A phenylalanine sat on a loop of the target, a Rieske 2Fe-2S domain-containing protein from Thiomicrorhabdus, offering an aromatic ring in a site that also held polar loop residues and charged helical ones. The binder was a nanobody of 119 residues. Whether a substitution strengthened, weakened or maintained binding was decided by computation, and the structures too were computed rather than measured.

Target sequence: MNRRELLKACGMGVAASFVPQFLVHASEIAFPKSLLTKEDGSPLRSKDIQVKTEYQFPYPYKSTPCFLIDMGAPLKQAELSEENGSKYKWLGGSGPHQSVVAFLAICPHQLQYPNKNFSMINFNPKHSDVAEGPGMITCCAHNSVYDPTKGGKVMKGPATNPLTAVKLEYNAAKDEYWAVALYGHDLVADFFKAYKRDLKKEYGRSGYKEMSSDKTAVVLGKSVSAMKNLC

Starting nanobody: QVQLQESGGGLVQAGGSLRLSCAASGITGLVLMLAWYRQTPGKQRERIAIIAYKSDPYYVDSVKGRFTISRDDAKNTMYLQMNSLIPEDTAVYYCNLKTVLGDTASDFWGRGTQVTVSS

Predicted starting complex, target first:
């Protein structure tokens, strides 16, 4: 199912004969909602998320990794630009303190991502030689640096697009986090094309394009790849 | 057992060129990174060029545009083409290979080859 067909199935857009009018942000793609859970399947609560700690979950596909990070301070909306000049509004932090962020864990430069064997893209809570400060997402393949407090904005390196944002809906009454959309830079089709053989090996011939279920488990990022922080 | 052997070093005048080779044998597992490092006396090794898995090469600013890293998978050999050499490029050059097999990452180094650039 391509992005446009899924958007018609999942979003406000009814199958209209005109240009879709239903999107709040032109760069947003709605997907089936997925409750973020602990590994035992129970809902992930705000207390379960350690500050400045990299967590990962698959969304909207089983093969598309996402970061989940509590940055420990409230984060306001910001305007971001893609390489092509398109602008979009990053929605800021989620959760009871507006401090929880989520992004695709896929480097927009050349699509490095955490697989079961290794990862070159990581959250670094402390200072690193690649980043000029703590609390950055870095991809060491080409030393691209992204600021999670600024919506995944590129701070350094050859990357020209921000990290793709995951839209989280927070239910305050239940203290629940739901992944509901991707927005910003759209790279999923490019990711599937670039890593088709690798993804088939990891998820099976047809499995890598399967959608995440109505629940997706959040795990510590350090547990995902055999070799974390490769470079 | 992985073994790396550098060759192609030597003495060259400023403005000249050299091509370094790194022959690898005994590779097991998935190759994650191939890199060239250099070291001058009294300093730490500096990584100057890398090829990471499924990525274009990356170069530090001091060599970008002058040096080219490449590989020949059929020969299990990595190369460093060094053009427009300057005396500051004088160093011992090392090749480095990182692999993963299962949950184990491994880091392999060559013995190094001397490059000396005279003015």
């Amino acid at each position: 199912m391509n992005r446009r067909e899924l958007l018609k199935a999942c979003g406000m857009g009814v199958a209209a004969s005109f240009v879709p009018q239903f999107l709040v942000h032109a760069s947003e793609i709605a997907f089936p909602k997925s409750l973020l859970t602990k590994e035992d399947g129970s809902p992930l609560r705000s207390k379960d998320i350690q500050v400045k700690t990299e967590y990962q979950f698959p969304y909207p596909y089983k093969s598309t990794p996402c970061f989940l990070i509590d940055m420990g301070a409230p984060l306001k909306q910001a305007e971001l630009s893609e390489e092509n000049g398109s602008k979009y509004k990053w929605l800021g932090g989620s959760g009871p303190h507006q401090s929880v962020v989520a992004f695709l864990a896929i480097c927009p430069h050349q699509l490095q991502y955490p697989n079961k064997n290794f990862s070159m893209i990581n959250f670094n809570p402390k200072h690193s030689d690649v980043a000029e400060g703590p609390g950055m997402i870095t991809c060491c393949a080409h030393n691209s640096v992204y600021d999670p407090t600024k919506g995944g904005k590129v701070m350094k390196g050859p990357a020209t697009n921000p990290l793709t944002a995951v839209k989280l809906e927070y239910n305050a009454a239940k203290d629940e986090y739901w992944a509901v959309a991707l927005y910003g830079h759209d790279l999923v089709a490019d990711f599937f094309k670039a890593y088709k053989r690798d993804l088939k090996k990891e998820y099976g011939r047809s499995g890598y394009k399967e959608m995440s279920s109505d629940k997706t488990a959040v795990v510590l990022g350090k547990s995902v790849s055999a070799m974390k922080n490769l470079c | 057992q992985v073994q790396l052997q550098e060759s192609g070093g030597g003495l060259v005048q400023a403005g000249g060129s050299l091509r370094l080779s790194c022959a690898a044998s005994g590779i097991t597992g998935l190759v994650l990174m191939l890199a060239w490092y250099r070291q001058t006396p009294g300093k730490q090794r500096e990584r100057i060029a890398i090829i990471a898995y499924k990525s274009d090469p990356y170069y530090v600013d001091s060599v970008k545009g002058r040096f080219t890293i490449s590989r020949d998978d059929a020969k299990n050999t990595m190369y460093l083409q060094m053009n427009s050499l300057i005396p500051e490029d004088t160093a011992v050059y090392y090749c480095n290979l990182k692999t993963v097999l299962g949950d184990t990452a491994s880091d392999f180094w060559g013995r190094g080859t001397q490059v000396t650039v005279s003015s």

Residues are numbered sequentially along each chain, not by an antibody scheme. At the start, Leu30 and Leu32 of the binder's CDR1 loop and Tyr53 of CDR2 lay against that target phenylalanine, Phe118. CDR2 also made polar bonds to the target's Gln110, Gln112, His142, Asn143 and Asp198, while Ala105 of CDR3 rested on target Met227.

Once Ala52Gly + Pro57Ser + Gly102Arg was introduced, the nanobody became a far weaker binder in the prediction. Ala52 had nestled against the target's Met120 and Ala141, whereas Pro57 and CDR3's Gly102 only grazed the surface. The candidate could not be placed reliably, so its contacts were unknown. Adding a glycine and removing a proline may have made CDR2 too flexible.

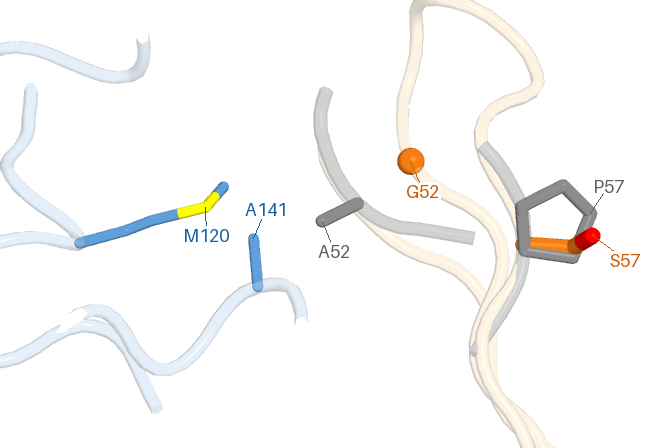
Ala52Gly and Pro57Ser laid onto the earlier pose near target Met120 and Ala141, with old side chains gray, new ones orange and target residues blue. These views use one predicted model apiece and draw its polar contacts as dashes; the discussion ignores those that don't recur across predictions.

It seemed that Leu32Phe + Ala52Thr + Tyr53Gln left predicted affinity lower than at the start. Phe32 kept the contact with target Phe118 and exchanged Leu230 for Met120 and Met227, and Thr52 retained alanine's partners. Gln53 preserved a backbone hydrogen bond to target Gln112 but lost the tyrosine's contacts with Phe118 and Asp198, a plausible source of the decline.

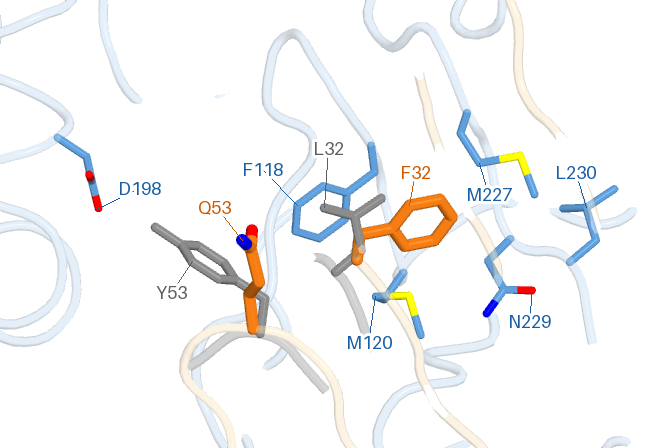
Tyr53Gln and Leu32Phe among the target's Phe118, Met120, Asp198 and Met227.

Modelled binding after Tyr53Asp + Asp56Pro + Tyr58Phe deteriorated sharply, and no dependable pose emerged. The three original CDR2 side chains had formed hydrogen bonds to the target's Asp198, Gln110 and Asn143, respectively. Proline and phenylalanine side chains cannot make such bonds, and an aspartate at position 53 might have repelled target Asp198.

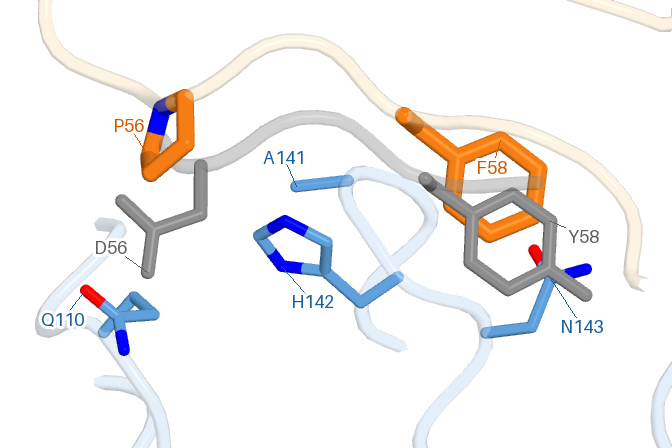
Tyr58Phe and Asp56Pro beside the target's Gln110, His142 and Asn143.

With Leu30Tyr + Tyr58Phe + Asp103Phe, the nanobody was predicted to be neither a tighter nor a weaker binder. Position 30 lost its hold on target Phe118, while Phe103 in CDR3 found target Lys116. Phe58 still lay against the target's His142 and Asn143, and although its hydroxyl was gone, the binder's framework residue Arg47 now bonded to that asparagine. Gains and losses may have cancelled.

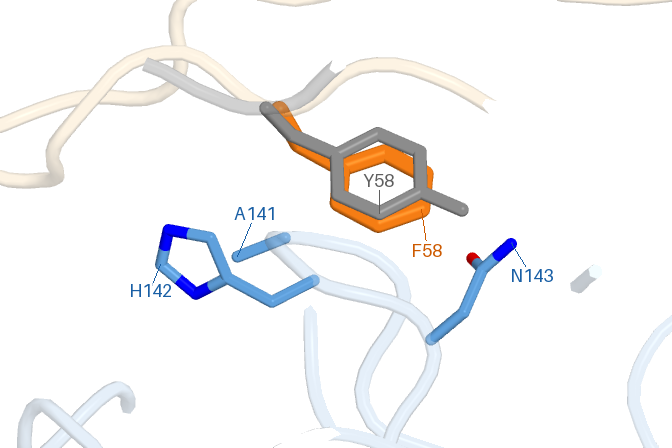
Tyr58Phe with the target's Ala141, His142 and Asn143.

Ile50Gly + Tyr53Phe, both in CDR2, appeared to leave computed affinity where it was. Ile50 had only brushed the target's Cys140 and Ala141. Phe53 gave up the hydrogen bond to target Asp198 but kept its ring on Phe118, and the binder's Arg47 and Lys98 picked up contacts. That hydrogen bond therefore looked dispensable in this setting.

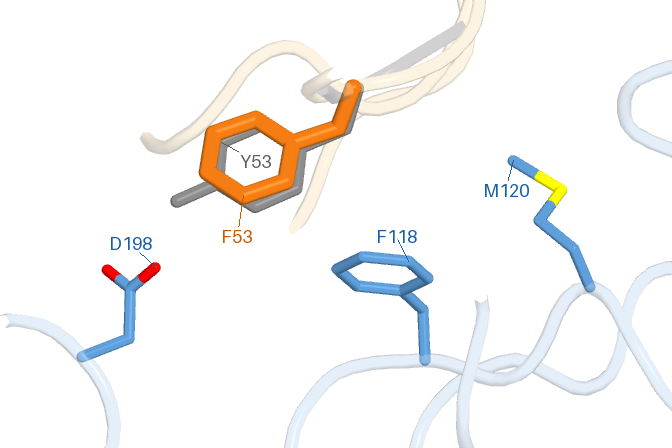
Tyr53Phe near the target's Phe118, Met120 and Asp198.

Predicted binding after Leu30Glu + Leu34Ile improved greatly, and this candidate replaced the starting nanobody as the best design so far. Neither new CDR1 residue touched the target consistently, and Leu30's contact with target Phe118 was gone, as was Tyr53's backbone bond to target Gln112. The gains came at the target's C-terminus: binder Met33 settled on Leu230, binder Ile50 on Cys231, and binder Arg47 bonded to the Cys231 backbone. The benefit was probably indirect and could not be assigned to either substitution alone.

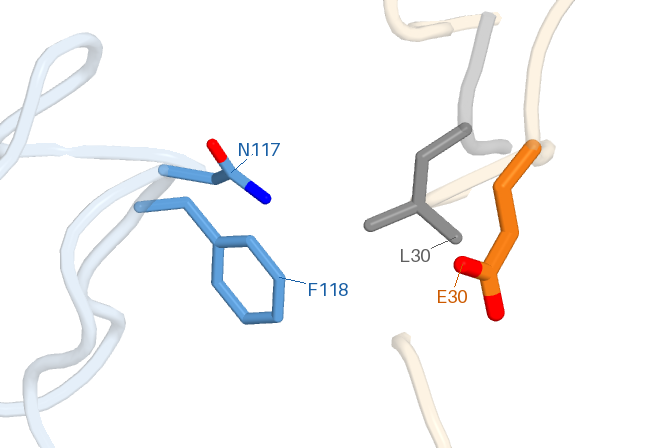
Leu30Glu alongside the target's Asn117 and Phe118.

Once Tyr53Leu + Lys54Thr + Ala105Leu was added to that design, it became a much weaker binder by computation, with no trustworthy pose. The substitutions removed the ring that lay on target Phe118 and the lysine that touched target Tyr195 and formed a salt bridge with Asp198. They also put a bulkier residue where Ala105 had met target Met227. Any of these could have contributed.

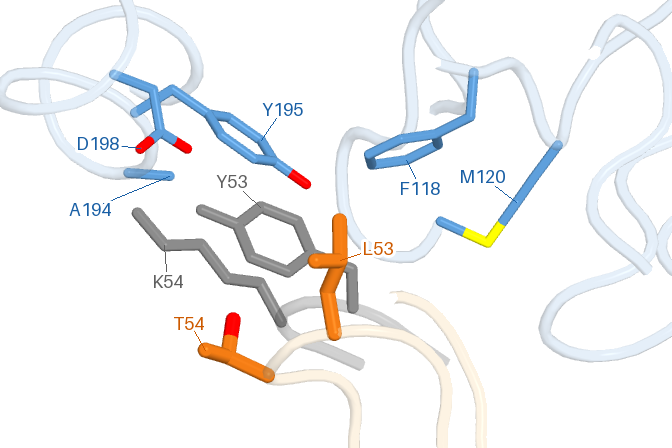
Tyr53Leu and Lys54Thr laid onto the earlier pose, with the target's Phe118, Tyr195 and Asp198.

It seemed that Asp56Asn + Thr104Ser left expected affinity lower. Asn56 kept a backbone hydrogen bond to target Gln110 but lost the aspartate's side-chain bond to it, along with the backbone bond to target His142. The recently gained contacts at the target's C-terminus also disappeared. Position 104 in CDR3 skimmed target Ala226 before and after, making the loss of aspartate the likelier cause.

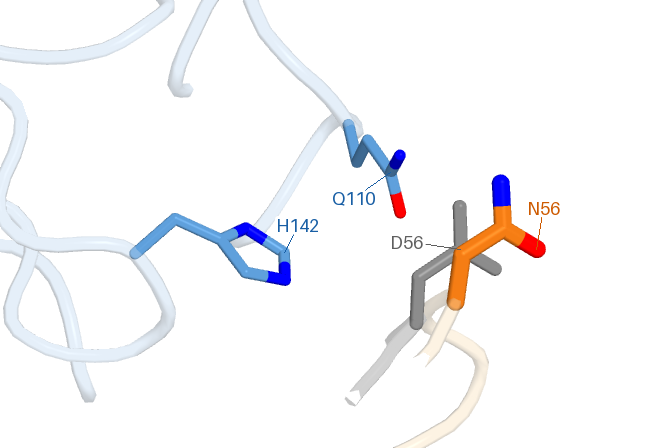
Asp56Asn next to the target's Gln110 and His142.

Computed binding after Leu32Glu + Met33Ile improved, and both substitutions joined the best design so far. The nanobody shifted, releasing the target's Leu230 and Cys231. Glu32 formed a hydrogen bond to target Asn117 while lying against Phe118 and Met227, and Ile33 met target Met120. The binder's Arg47 and Tyr53 bonded to the target's Asn143 and Gln112, respectively. Glutamate may have suited this mixed surface because its carbon stem can pack while its tip accepts hydrogen bonds.

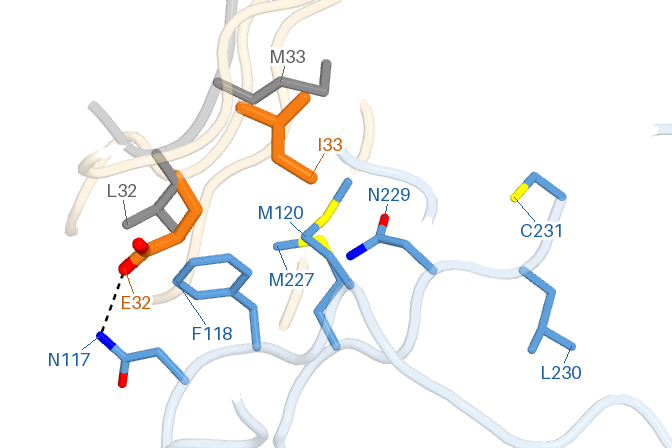
Leu32Glu and Met33Ile amid the target's Asn117, Phe118, Met120, Met227 and Leu230.

With Glu32Lys + Ile50Leu + Pro57Gly in place, the nanobody became a far weaker binder in the model. Lys32 hardly reached target Asn117 and lost the glutamate's hydrogen bond and packing. Leu50 leaned on target Ala141, and Gly57 made no lasting contact. The charge reversal was one suspect, but losing Pro57 may also have loosened CDR2.

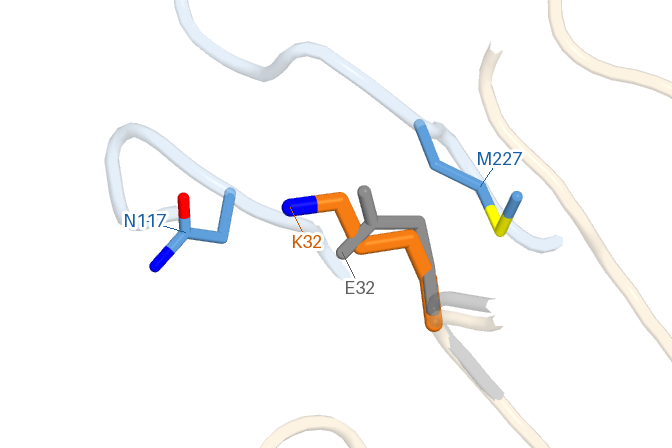
Glu32Lys near the target's Asn117 and Met227, with the old binder laid onto the new pose.

Gly29Ser + Tyr53Arg appeared to leave predicted affinity lower. Position 29 in CDR1 had no stable contact in either form. Arg53 made a salt bridge with target Asp198, but the binder's Lys54 lost its own, so one ion pair merely replaced another. The tyrosine's packing on target Phe118 and Glu32's bond to target Asn117 also went, and new CDR3 contacts with the target's Phe118 and Lys116 apparently did not compensate.

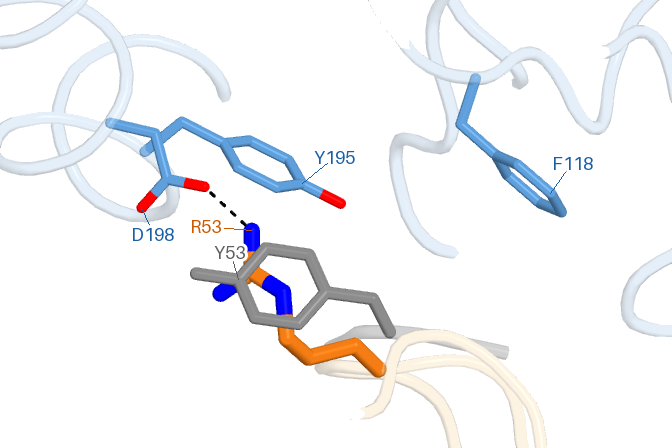
Tyr53Arg with the target's Phe118, Tyr195 and Asp198.

Modelled binding after Tyr58His + Asp103Glu remained comparable, and neither substitution was kept. His58 stayed against target His142 but no longer against Asn143, while position 103 remained at the fringe near target Ala226. The binder's Ile33 gained a contact with target Met227. As with phenylalanine earlier, a different ring seemed acceptable at position 58.

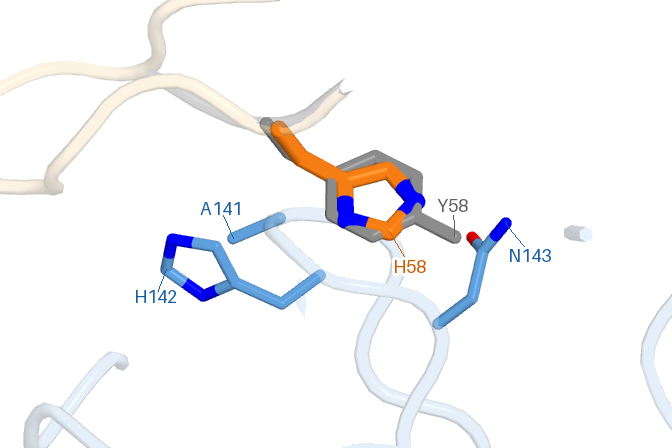
Tyr58His beside the target's Ala141, His142 and Asn143.

Once Gly29Ser + Tyr53Arg + Leu101Ile was introduced, the nanobody became a tighter binder in the prediction, and the best design so far. Arg53 again took over the salt bridge to target Asp198 from Lys54, despite lying near the target's positively charged Arg197. Only Leu101Ile separated this candidate from the earlier Gly29Ser + Tyr53Arg, so it made the difference, yet neither residue at position 101 held a contact. The branched isoleucine perhaps adjusted CDR3, where Lys98 now lay against the target's Phe118 and Asn229, and the binder's Val100 also reached Phe118.

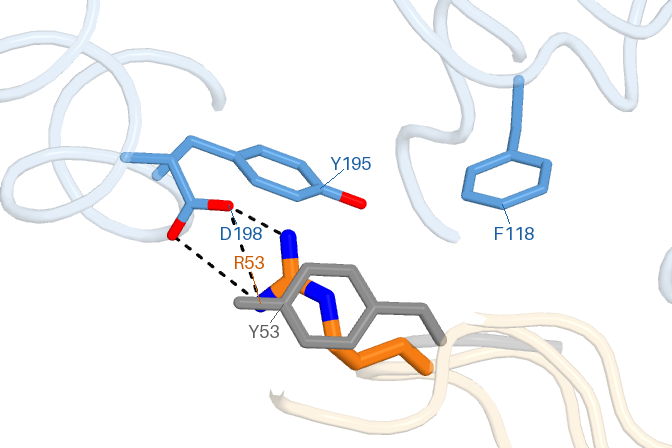
Tyr53Arg, here in the candidate carrying Leu101Ile, near the target's Phe118, Tyr195 and Asp198.

It seemed that Glu32Ile + Arg53Tyr left computed affinity lower. Ile32 still touched target Phe118, but the restored tyrosine did not, lying instead by target Tyr195 and offering Asp198 a hydrogen bond in place of the salt bridge. Contacts with the target's C-terminus returned, while the binder's Lys98 left target Phe118 and Met227, and its Tyr58 lost the bond to target Asn143. The better residue at position 53 may thus have depended on the surrounding loops, although the change at 32 could also have been responsible.

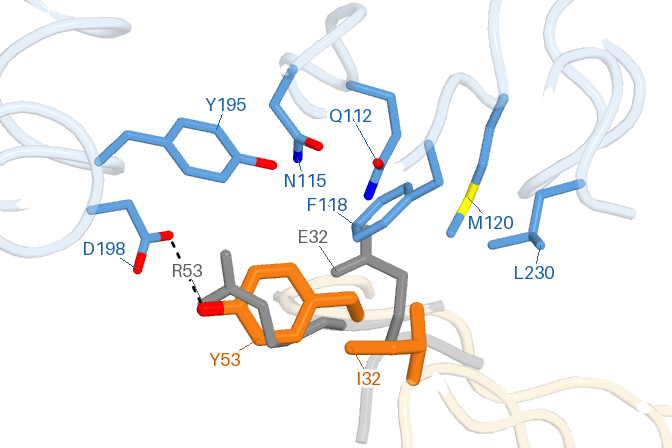
Arg53Tyr and Glu32Ile among the target's Gln112, Phe118, Tyr195 and Asp198.

The best design overall carried Gly29Ser + Leu30Glu + Leu32Glu + Met33Ile + Leu34Ile + Tyr53Arg + Leu101Ile. It was predicted to bind far better than the start, through a confidently modelled interface.

Final nanobody: QVQLQESGGGLVQAGGSLRLSCAASGITSEVEIIAWYRQTPGKQRERIAIIARKSDPYYVDSVKGRFTISRDDAKNTMYLQMNSLIPEDTAVYYCNLKTVIGDTASDFWGRGTQVTVSS

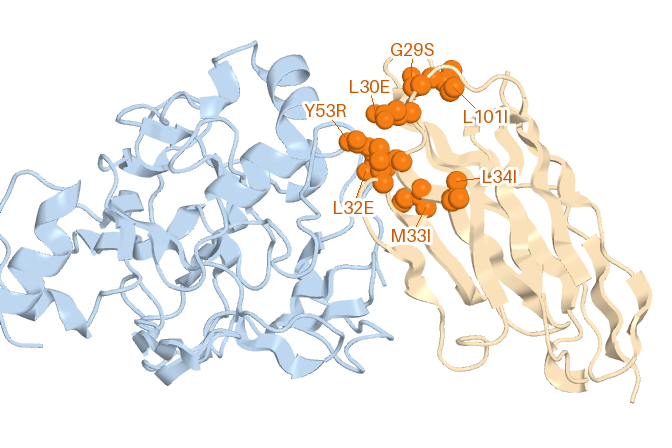
The whole final complex, with the target pale blue, the binder pale orange and side chains that differ from the start as orange spheres.

The predictions favored a binder anchored by a polar CDR2: aspartate at 56 for target Gln110, serine at 55 for target Gln112, a ring at 58 against target His142, and a positive charge at 53 or 54 for target Asp198. Around the target's Phe118, they favored packing from the binder's Glu32, Lys98, Val100 and Ala105, with hydrophobic Ile33 on target Met120. In the final model, the binder's Glu30 also paired with target Arg197, and framework Arg47 bonded to the target's Cys140 and Asn143. Residues without direct contacts mattered too, since arginine at 53 was favored only in company with isoleucine at 101.

The changes to avoid, each seen only in combination with others, were stripping several polar contacts from CDR2, replacing Asp56 or Pro57, putting glutamine, aspartate or leucine at 53, and exchanging Glu32 for lysine or isoleucine.